# Editing a minibinder against a Neisseria FabA-like domain protein

The site on this FabA-like domain protein from Neisseria posed a mixed chemical problem. Its strands offered backbone hydrogen bonds, while the adjoining helical surface set small and nonpolar residues beside charged ones, all of which a 66-residue minibinder had to accommodate.

Target sequence: MVLIDRINRYGDYFVEAGTQIRSDHILLVDGMLPYTAFIELMAQAVGAYAGIQARKNAQPVRLGFLLGTRKLEIFTQSVPVGTHLLATAHMSIQDVGGMGVFDCELRWTDAPETSSKTLPSDGILARASLNVYSPEHPVETT

Starting binder: ELKKNFKFFMFMVVTNDKKEFEKGAKLGEEQIQKLIDENPNYNFEVRTYEKKFGDTYTYIRTALEV

Backbone model:
């Protein structure tokens, strides 16, 4: 939610979320969103999916999610302010605990004319397989 | 130049409850550090983001292989 502006679509096994890189974006470095932010955007799409599913099942939202990568592919080092991004996550493996593996993709869909030629022409900025699991919480006491 | 197979860890808390936020942020700090300690052959850049939007508290802590 912090880095994602909107949820475009979702279903039982996927989410699609969008954002535009604004000049006040907290992850910017010299007017560019670095590739490290691509990973965080895809991970936040997984978090949004998990929140949507918890609300559908009338379950409490989990306190936190611990994510690790199985694979991560980066196809550009950075993207400029004004770029429109689309983060998708599809559950590819469902764990017994209700967490699993998500196949994630980050795409650009629009960009300032002066910078669009430097962006990947197929629109793909990054792909990841993210392992998602909830850590055990300490037992609450007095 | 492409870099593949980065190790990346993230712990995220989103809640309207300040006590849940404080517990979650402490857990996130501990869990991310545990993962860094379990991967001593890697160098990680660690970032922490905390924001409040109205009544919603957000905590994100990441460790990304550099």
């Amino acid at each position: 939610m912090v880095l994602i502006d909107r949820i475009n679509r979702y279903g039982d096994y996927f989410v699609e979320a969008g954002t535009q890189i604004r000049s006040d974006h907290i992850l910017l470095v010299d007017g560019m969103l670095p590739y490290t932010a691509f990973i965080e955007l895809m991970a936040q799409a997984v978090g949004a999916y998990a929140g949507i599913q918890a609300r559908k099942n009338a379950q409490p939202v989990r306190l936190g999610f611990l994510l690790g990568t199985r694979k991560l592919e980066i196809f550009t080092q950075s993207v400029p302010v004004g770029t429109h991004l689309l983060a998708t996550a599809h559950m590819s493996i469902q764990d017994v605990g209700g967490m699993g593996v998500f196949d994630c993709e980050l795409r650009w869909t629009d960009a300032p004319e002066t910078s669009s030629k430097t962006l990947p022409s197929d629109g793909i900025l990054a792909r990841a397989s993210l392992n998602v699991y909830s850590p055990e919480h300490p037992v609450e006491t007095t | 130049e492409l870099k593949k197979n980065f190790k990346f860890f993230m712990f995220m808390v989103v809640t309207n409850d300040k006590k849940e936020f404080e517990k979650g942020a402490k857990l996130g700090e501990e869990q991310i550090q545990k993962l860094i300690d379990e991967n001593p052959n890697y160098n990680f850049e660690v970032r922490t983001y905390e924001k409040k939007f109205g009544d919603t508290y957000t905590y994100i802590r990441t460790a990304l292989e550099v």

All structures and binding effects were computed rather than measured, and are best read as plausible estimates. Each step was compared with the template, meaning the best design up to that point. Edits always refer to the binder.

## Step 1: F6V/V14F/K23H/L27Y

F6V/V14F/K23H/L27Y left computed binding about the same and was not kept. In the binder's first strand, V6 retained the phenylalanine's contact with target L72 and its backbone hydrogen bond to target T69, while trading target Y35 for I39. This suggested that a ring was dispensable here. The other edited residues at most grazed the target.

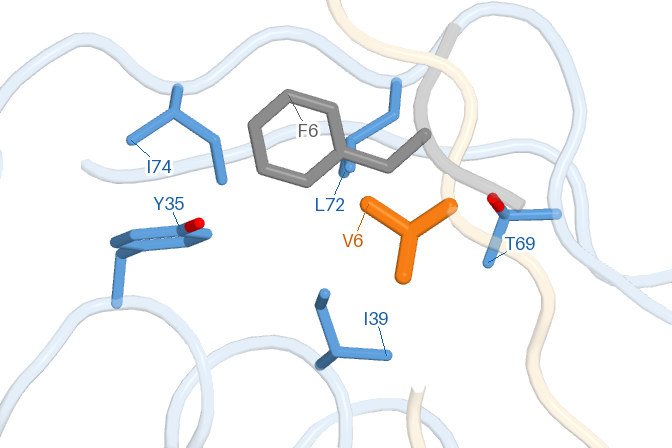
F6V, with the old side chain gray, the new one orange, and target Y35, I39, T69 and L72 blue. Only one of the repeated predictions is pictured each time, with dashes for its possible hydrogen bonds; the discussion ignores those that don't recur across predictions.

## Step 2: F6Y/F8R/K23N/Q31D

With F6Y/F8R/K23N/Q31D, computed binding went down, and the template stood. Binder F8 had rested against target I39, E40 and A43, and binder Q31 against target P135. The variant could not be placed reliably. Burying arginine's charge may have been costly despite the nearby glutamate, but no edit was isolated.

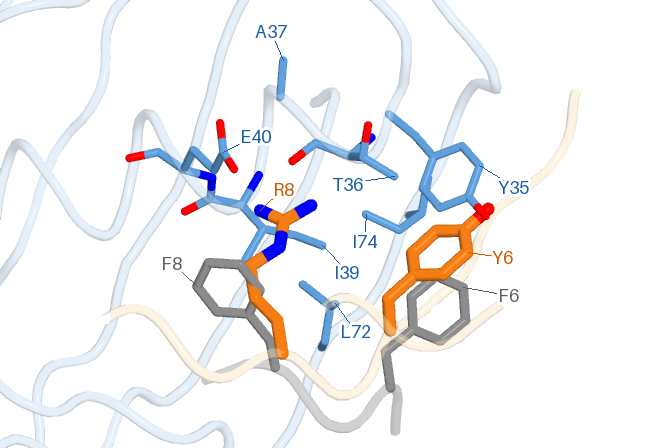
F8R and F6Y laid onto the earlier pose, near target Y35, I39, E40 and L72.

## Step 3: K3I/L27E/L35I

K3I/L27E/L35I made little difference to computed binding and was set aside. On the binder's helix, E27 formed a salt bridge with target R62, whereas I35 lost the leucine's contact with target L66. Binder I3 only brushed target I74. Gains and losses may have cancelled.

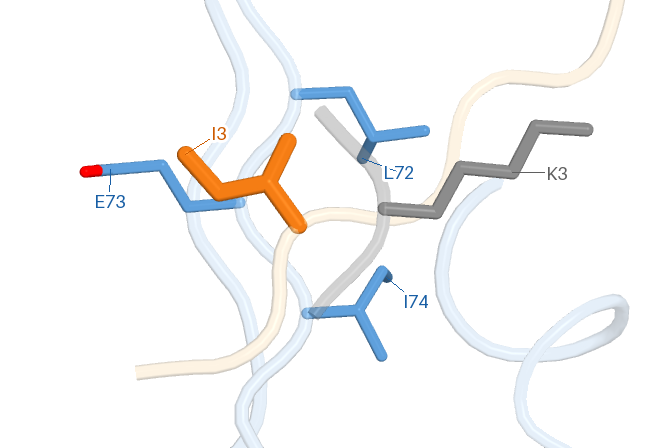
K3I beside target L72, E73 and I74.

## Step 4: N5D/M12L/K23E

After N5D/M12L/K23E, computed binding held level, so the template was unchanged. In the first strand, binder M12 had lain against target G47 and made a backbone hydrogen bond with target F65. Leucine lost that packing and bonded to target G64 instead. The salt bridge from binder R47 to target E40 also disappeared, without an evident net cost.

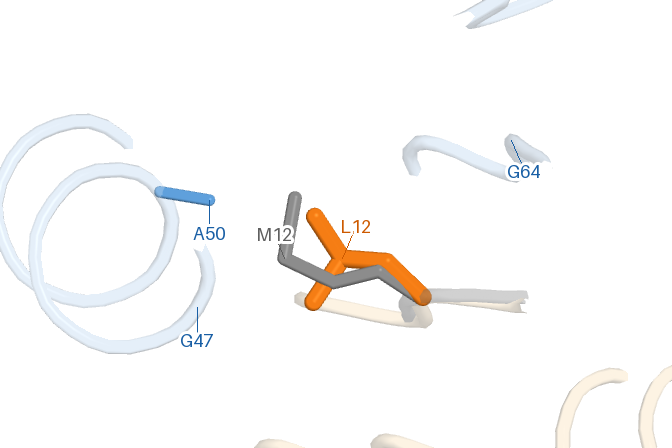
M12L near target G47, A50 and G64, with the old binder laid onto the new pose.

## Step 5: E1K/N5D/T62S

E1K/N5D/T62S scarcely moved computed binding and was not adopted. Binder D5 settled against target R70, which the asparagine had only skimmed. In the third strand, binder S62 kept the hydrogen bond to target E40 but lost threonine's packing there, suggesting that the hydroxyl sufficed in this setting.

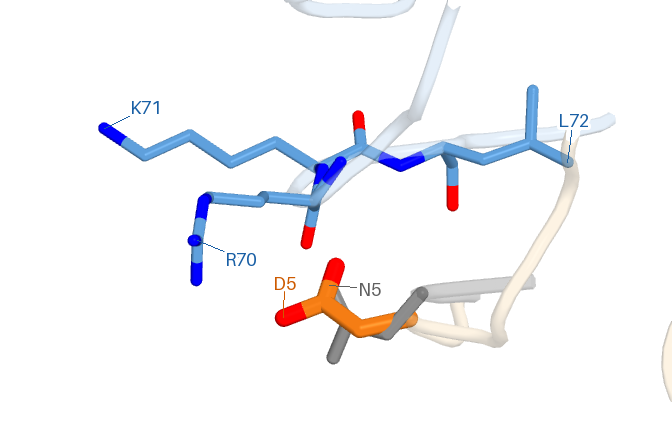
N5D beside target R70, K71 and L72.

## Step 6: K3I/F6L/V14S/D17S

With K3I/F6L/V14S/D17S, computed binding went up, and all four edits entered the template. The binder shifted, and where K3 had made only glancing contact, I3 lay along target I74 through Q77. Binder I3 and K4 both formed backbone hydrogen bonds with target I74. Binder L6 kept the contacts with target Y35 and L72, but its backbone partner changed from target T69 to L72. The new serines had little or no contact.

Better pairing of the strands was a plausible cause. K3I had brought no gain with different partners in step 3, so the credit belonged to the combination.

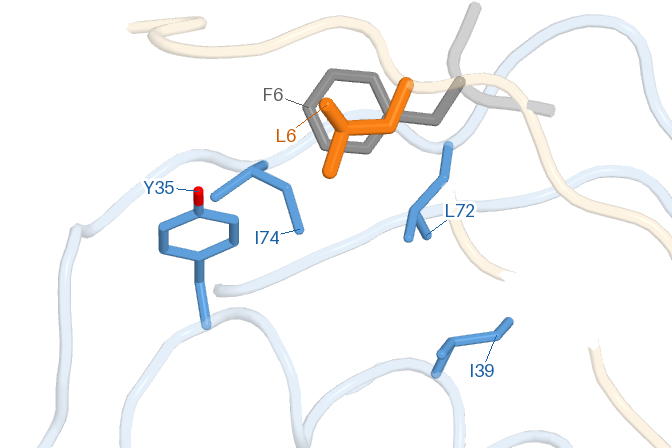
F6L among target Y35, I39, L72 and I74.

## Step 7: N5F/M12F/T15G

N5F/M12F/T15G sent computed binding sharply up and became the template. Binder M12 had contacted target V46 and A50. As the pose shifted again, F12 also reached target G47, L63, G64 and V132, and paired with the G64 backbone. Small glycine and alanine residues probably left room for a broad ring between the target's helix and strands.

Binder F5 leaned on target K71, which the asparagine had hardly met, while binder G15 made only faint contacts. The share of each edit remained unresolved.

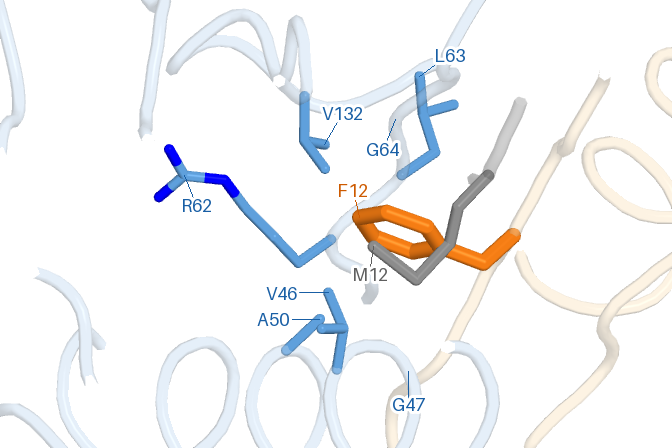
M12F among target V46, G47, A50, L63, G64 and V132.

## Step 8: K4T/F5V/F9I/E50Q

K4T/F5V/F9I/E50Q brought computed binding steeply down and was discarded. In the template's first strand, K4 had lain across target Y35 and I74, F5 on target K71, and F9 on target L67. No dependable pose emerged for the variant. The shorter, branched replacements generally suit strands, but may have lacked the reach to cover these surfaces.

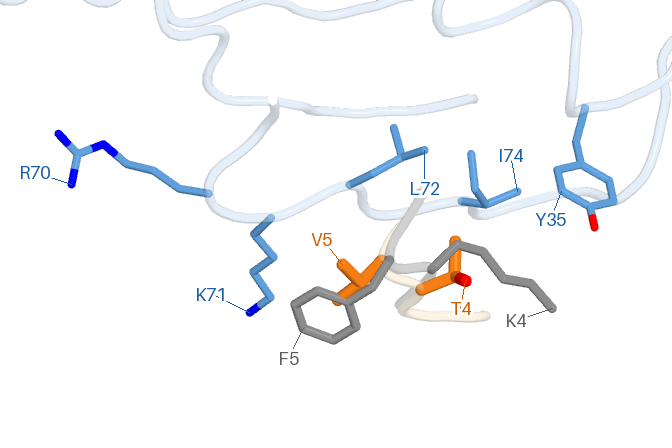
K4T and F5V near target Y35, K71, L72 and I74.

## Step 9: E1K/L2I/Y49H

Under E1K/L2I/Y49H, computed binding went far down, and the template was retained. In the second strand, binder Y49 had contacted target V2, I4 and Q44 and hydrogen-bonded to the I4 backbone. Histidine kept only Q44 and bonded to the backbone of target M1 instead. Binder F8 also lost its backbone bond with target G68, although I2 stayed paired with target I74. The losses apparently outweighed a new salt bridge from binder K1 to target E73.

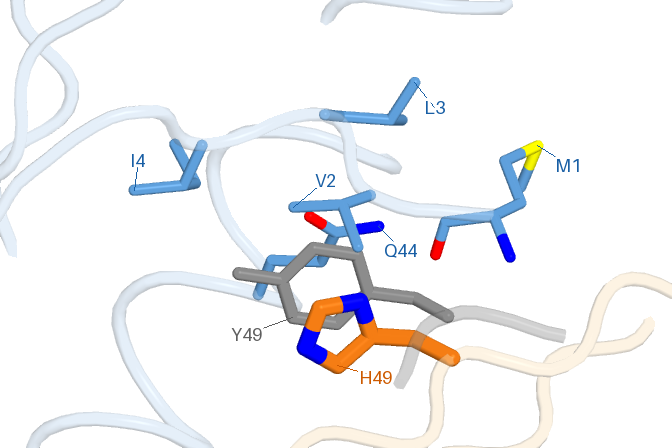
Y49H near target M1, V2, I4 and Q44.

## Step 10: I3L/F8L/F21L

I3L/F8L/F21L drove computed binding down by a wide margin and was dropped. Binder L8 still met target I39 and L66, but lacked the phenylalanine's contact with target A43 and backbone bond to target G68. Binder positions 3 and 5 both lost their hold on target K71, while helix position 21 had been marginal already. Together, these changes suggested a loosened first strand.

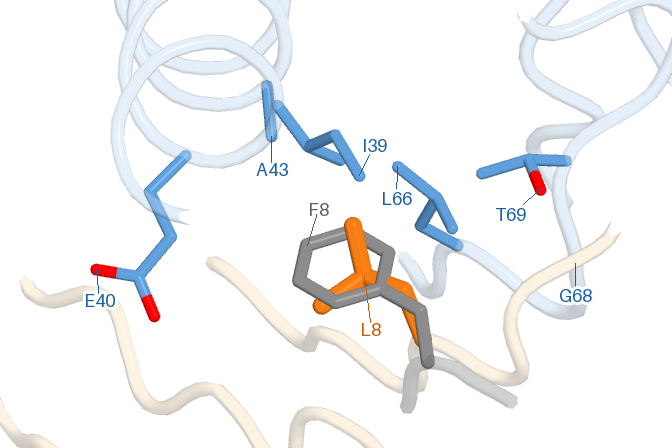
F8L among target I39, A43, L66 and G68.

## Step 11: E1D/L6M/F9D

Following E1D/L6M/F9D, computed binding went down heavily, leaving the template in place. Binder L6 had sat against target L72, and binder F9 against target L67. Placing a carboxylate beside that second leucine was a likely penalty, although the variant's pose was too uncertain to show it.

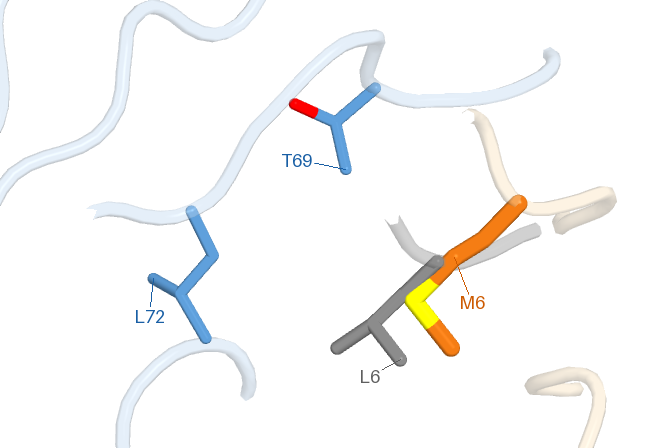
L6M laid onto the earlier pose, beside target T69 and L72.

## Step 12: E1Q/F53I/T56I

E1Q/F53I/T56I moved computed binding up and was carried forward. At the binder's N terminus, glutamine replaced a like-charge approach to target E73 with a hydrogen bond and kept the contact with target F75. In the second strand, I53 added target D5 to the existing contacts with R6 and I7. In the third, I56 extended beyond target G51 to I52 and R55. Both charge relief and added nonpolar contact could have contributed.

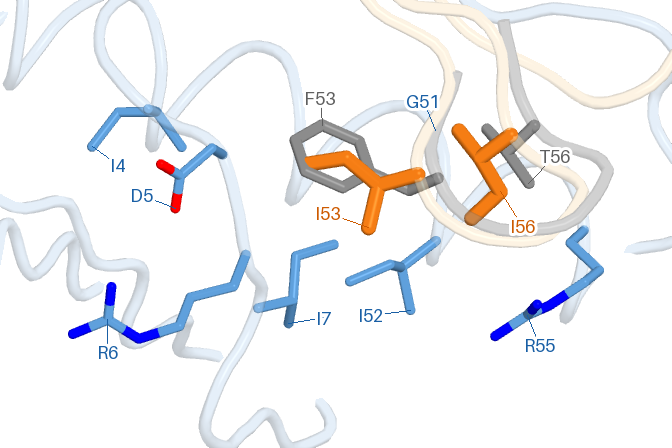
F53I and T56I near target D5, R6, I7, G51, I52 and R55.

## Step 13: N16T/G24A/T58I

With N16T/G24A/T58I, computed binding was essentially unchanged, and the edits were not kept. Binder loop residue T16 preserved the backbone bond to target P60 and gained contact with target R55, while binder I58 reached target A48 as well as G47. Packing lost by binder L6, F11 and F12 may have offset these additions.

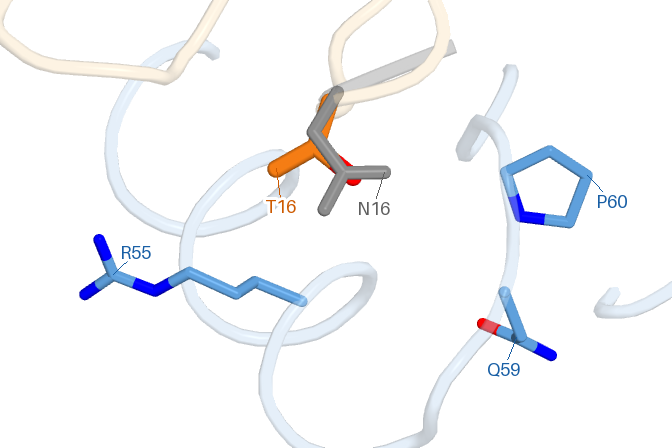
N16T beside target R55, Q59 and P60.

## Step 14: K7G/T62S/L64I

K7G/T62S/L64I took computed binding far down and was rejected. Binder T62 had hydrogen-bonded to target E40, L64 had rested on target T36, and K7 had made little contact. The variant had no trustworthy pose, so contacts could not explain the drop. Since T62S had been tolerated in step 5, a glycine destabilizing the first strand or a poor fit of I64 seemed more likely.

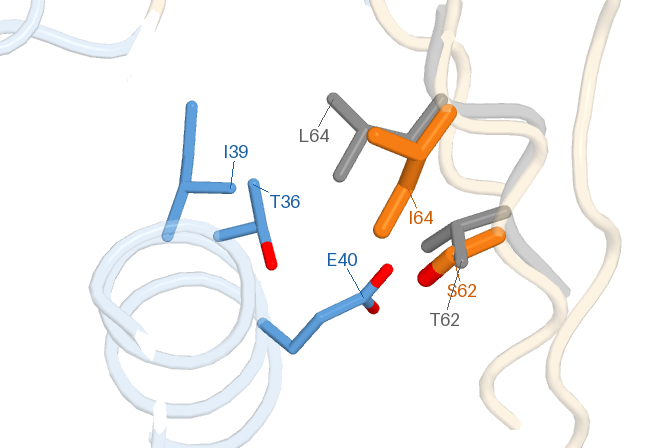
L64I and T62S laid onto the earlier pose, near target T36, I39 and E40.

## Step 15: S14W/E20T/L35M

After S14W/E20T/L35M, computed binding went sharply down, and the template stayed. Binder S14 had by now formed hydrogen bonds to the backbone of target G47 and G51. Tryptophan lay against target G51 and R62 but lost those bonds, suggesting that a small hydroxyl better suited this exposed helix backbone. On the binder's helix, T20 lost contact with target P60, and M35 with target L67.

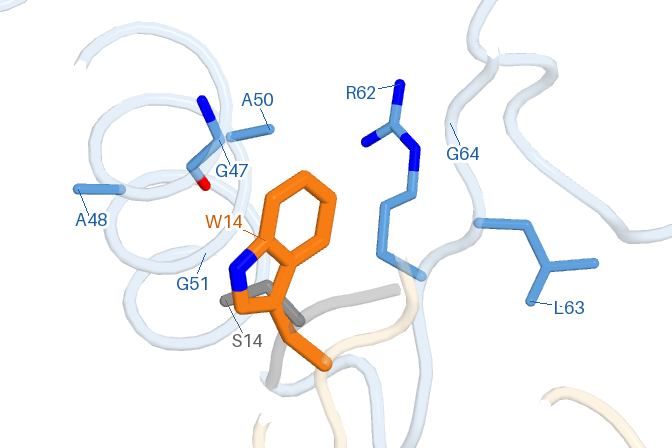
S14W near target G47, G51 and R62.

## Step 16: Q1K/F12M/S14I

Q1K/F12M/S14I pushed computed binding a long way down and was not retained. The pose shifted, and binder M12 rested only on target V46, giving up the ring's broad contact and the backbone bond to target G64. Binder I14 lost the serine's hydrogen bonds, and K1 lost the glutamine's bond to target E73. This agreed with steps 7 and 15 without singling out one edit.

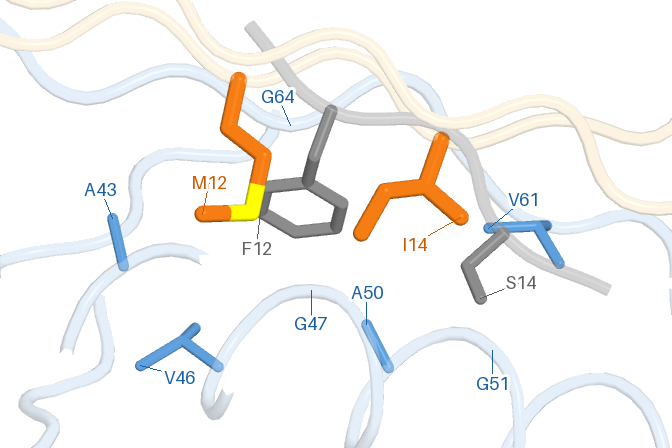
F12M and S14I near target V46, G47, A50, G51, V61 and G64.

## The resulting design and what the predictions favored

The best design came from step 12 and combined E1Q/K3I/N5F/F6L/M12F/V14S/T15G/D17S/F53I/T56I. Its computed binding was far above that of the start, and its interface was predicted with confidence.

Final binder: QLIKFLKFFMFFVSGNSKKEFEKGAKLGEEQIQKLIDENPNYNFEVRTYEKKIGDIYTYIRTALEV

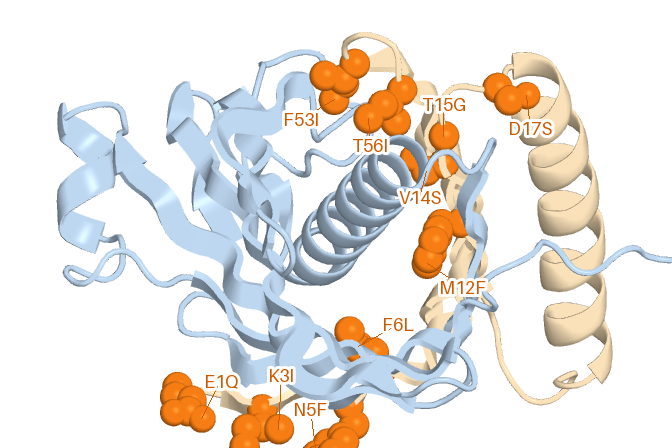
The final complex, with the target pale blue, the binder pale orange and side chains that differ from the start as orange spheres.

The predictions favored a long first strand whose even positions from 2 to 14 paired with the target backbone from I74 to R62. On that strand, the best design placed leucine at 6 against target I39 and L72, phenylalanine at 8 against target I39 and L66, and methionine at 10 against target A43. An aromatic ring at 12 and a small hydroxyl at 14 appeared to suit the surface around target G47. Binder I3, F5 and F9 supplied nonpolar cover for target K71 and L67.

Beyond that strand, the favored design had neutral glutamine at 1 beside target E73, tyrosine at 49 reaching target I4, and isoleucines at 53 and 56 against target I7 and I52. Binder R47 and T62 gave target E40 polar partners.

Because edits always came in groups, the features to avoid were inferences. The predictions disfavored combinations that put charge at binder 8 or 9, glycine at 7, bulk at 14, or smaller residues in place of the final design's rings at 5, 8, 9, 12 and 49. New salt bridges did not raise computed binding when packing or backbone pairing was lost alongside them.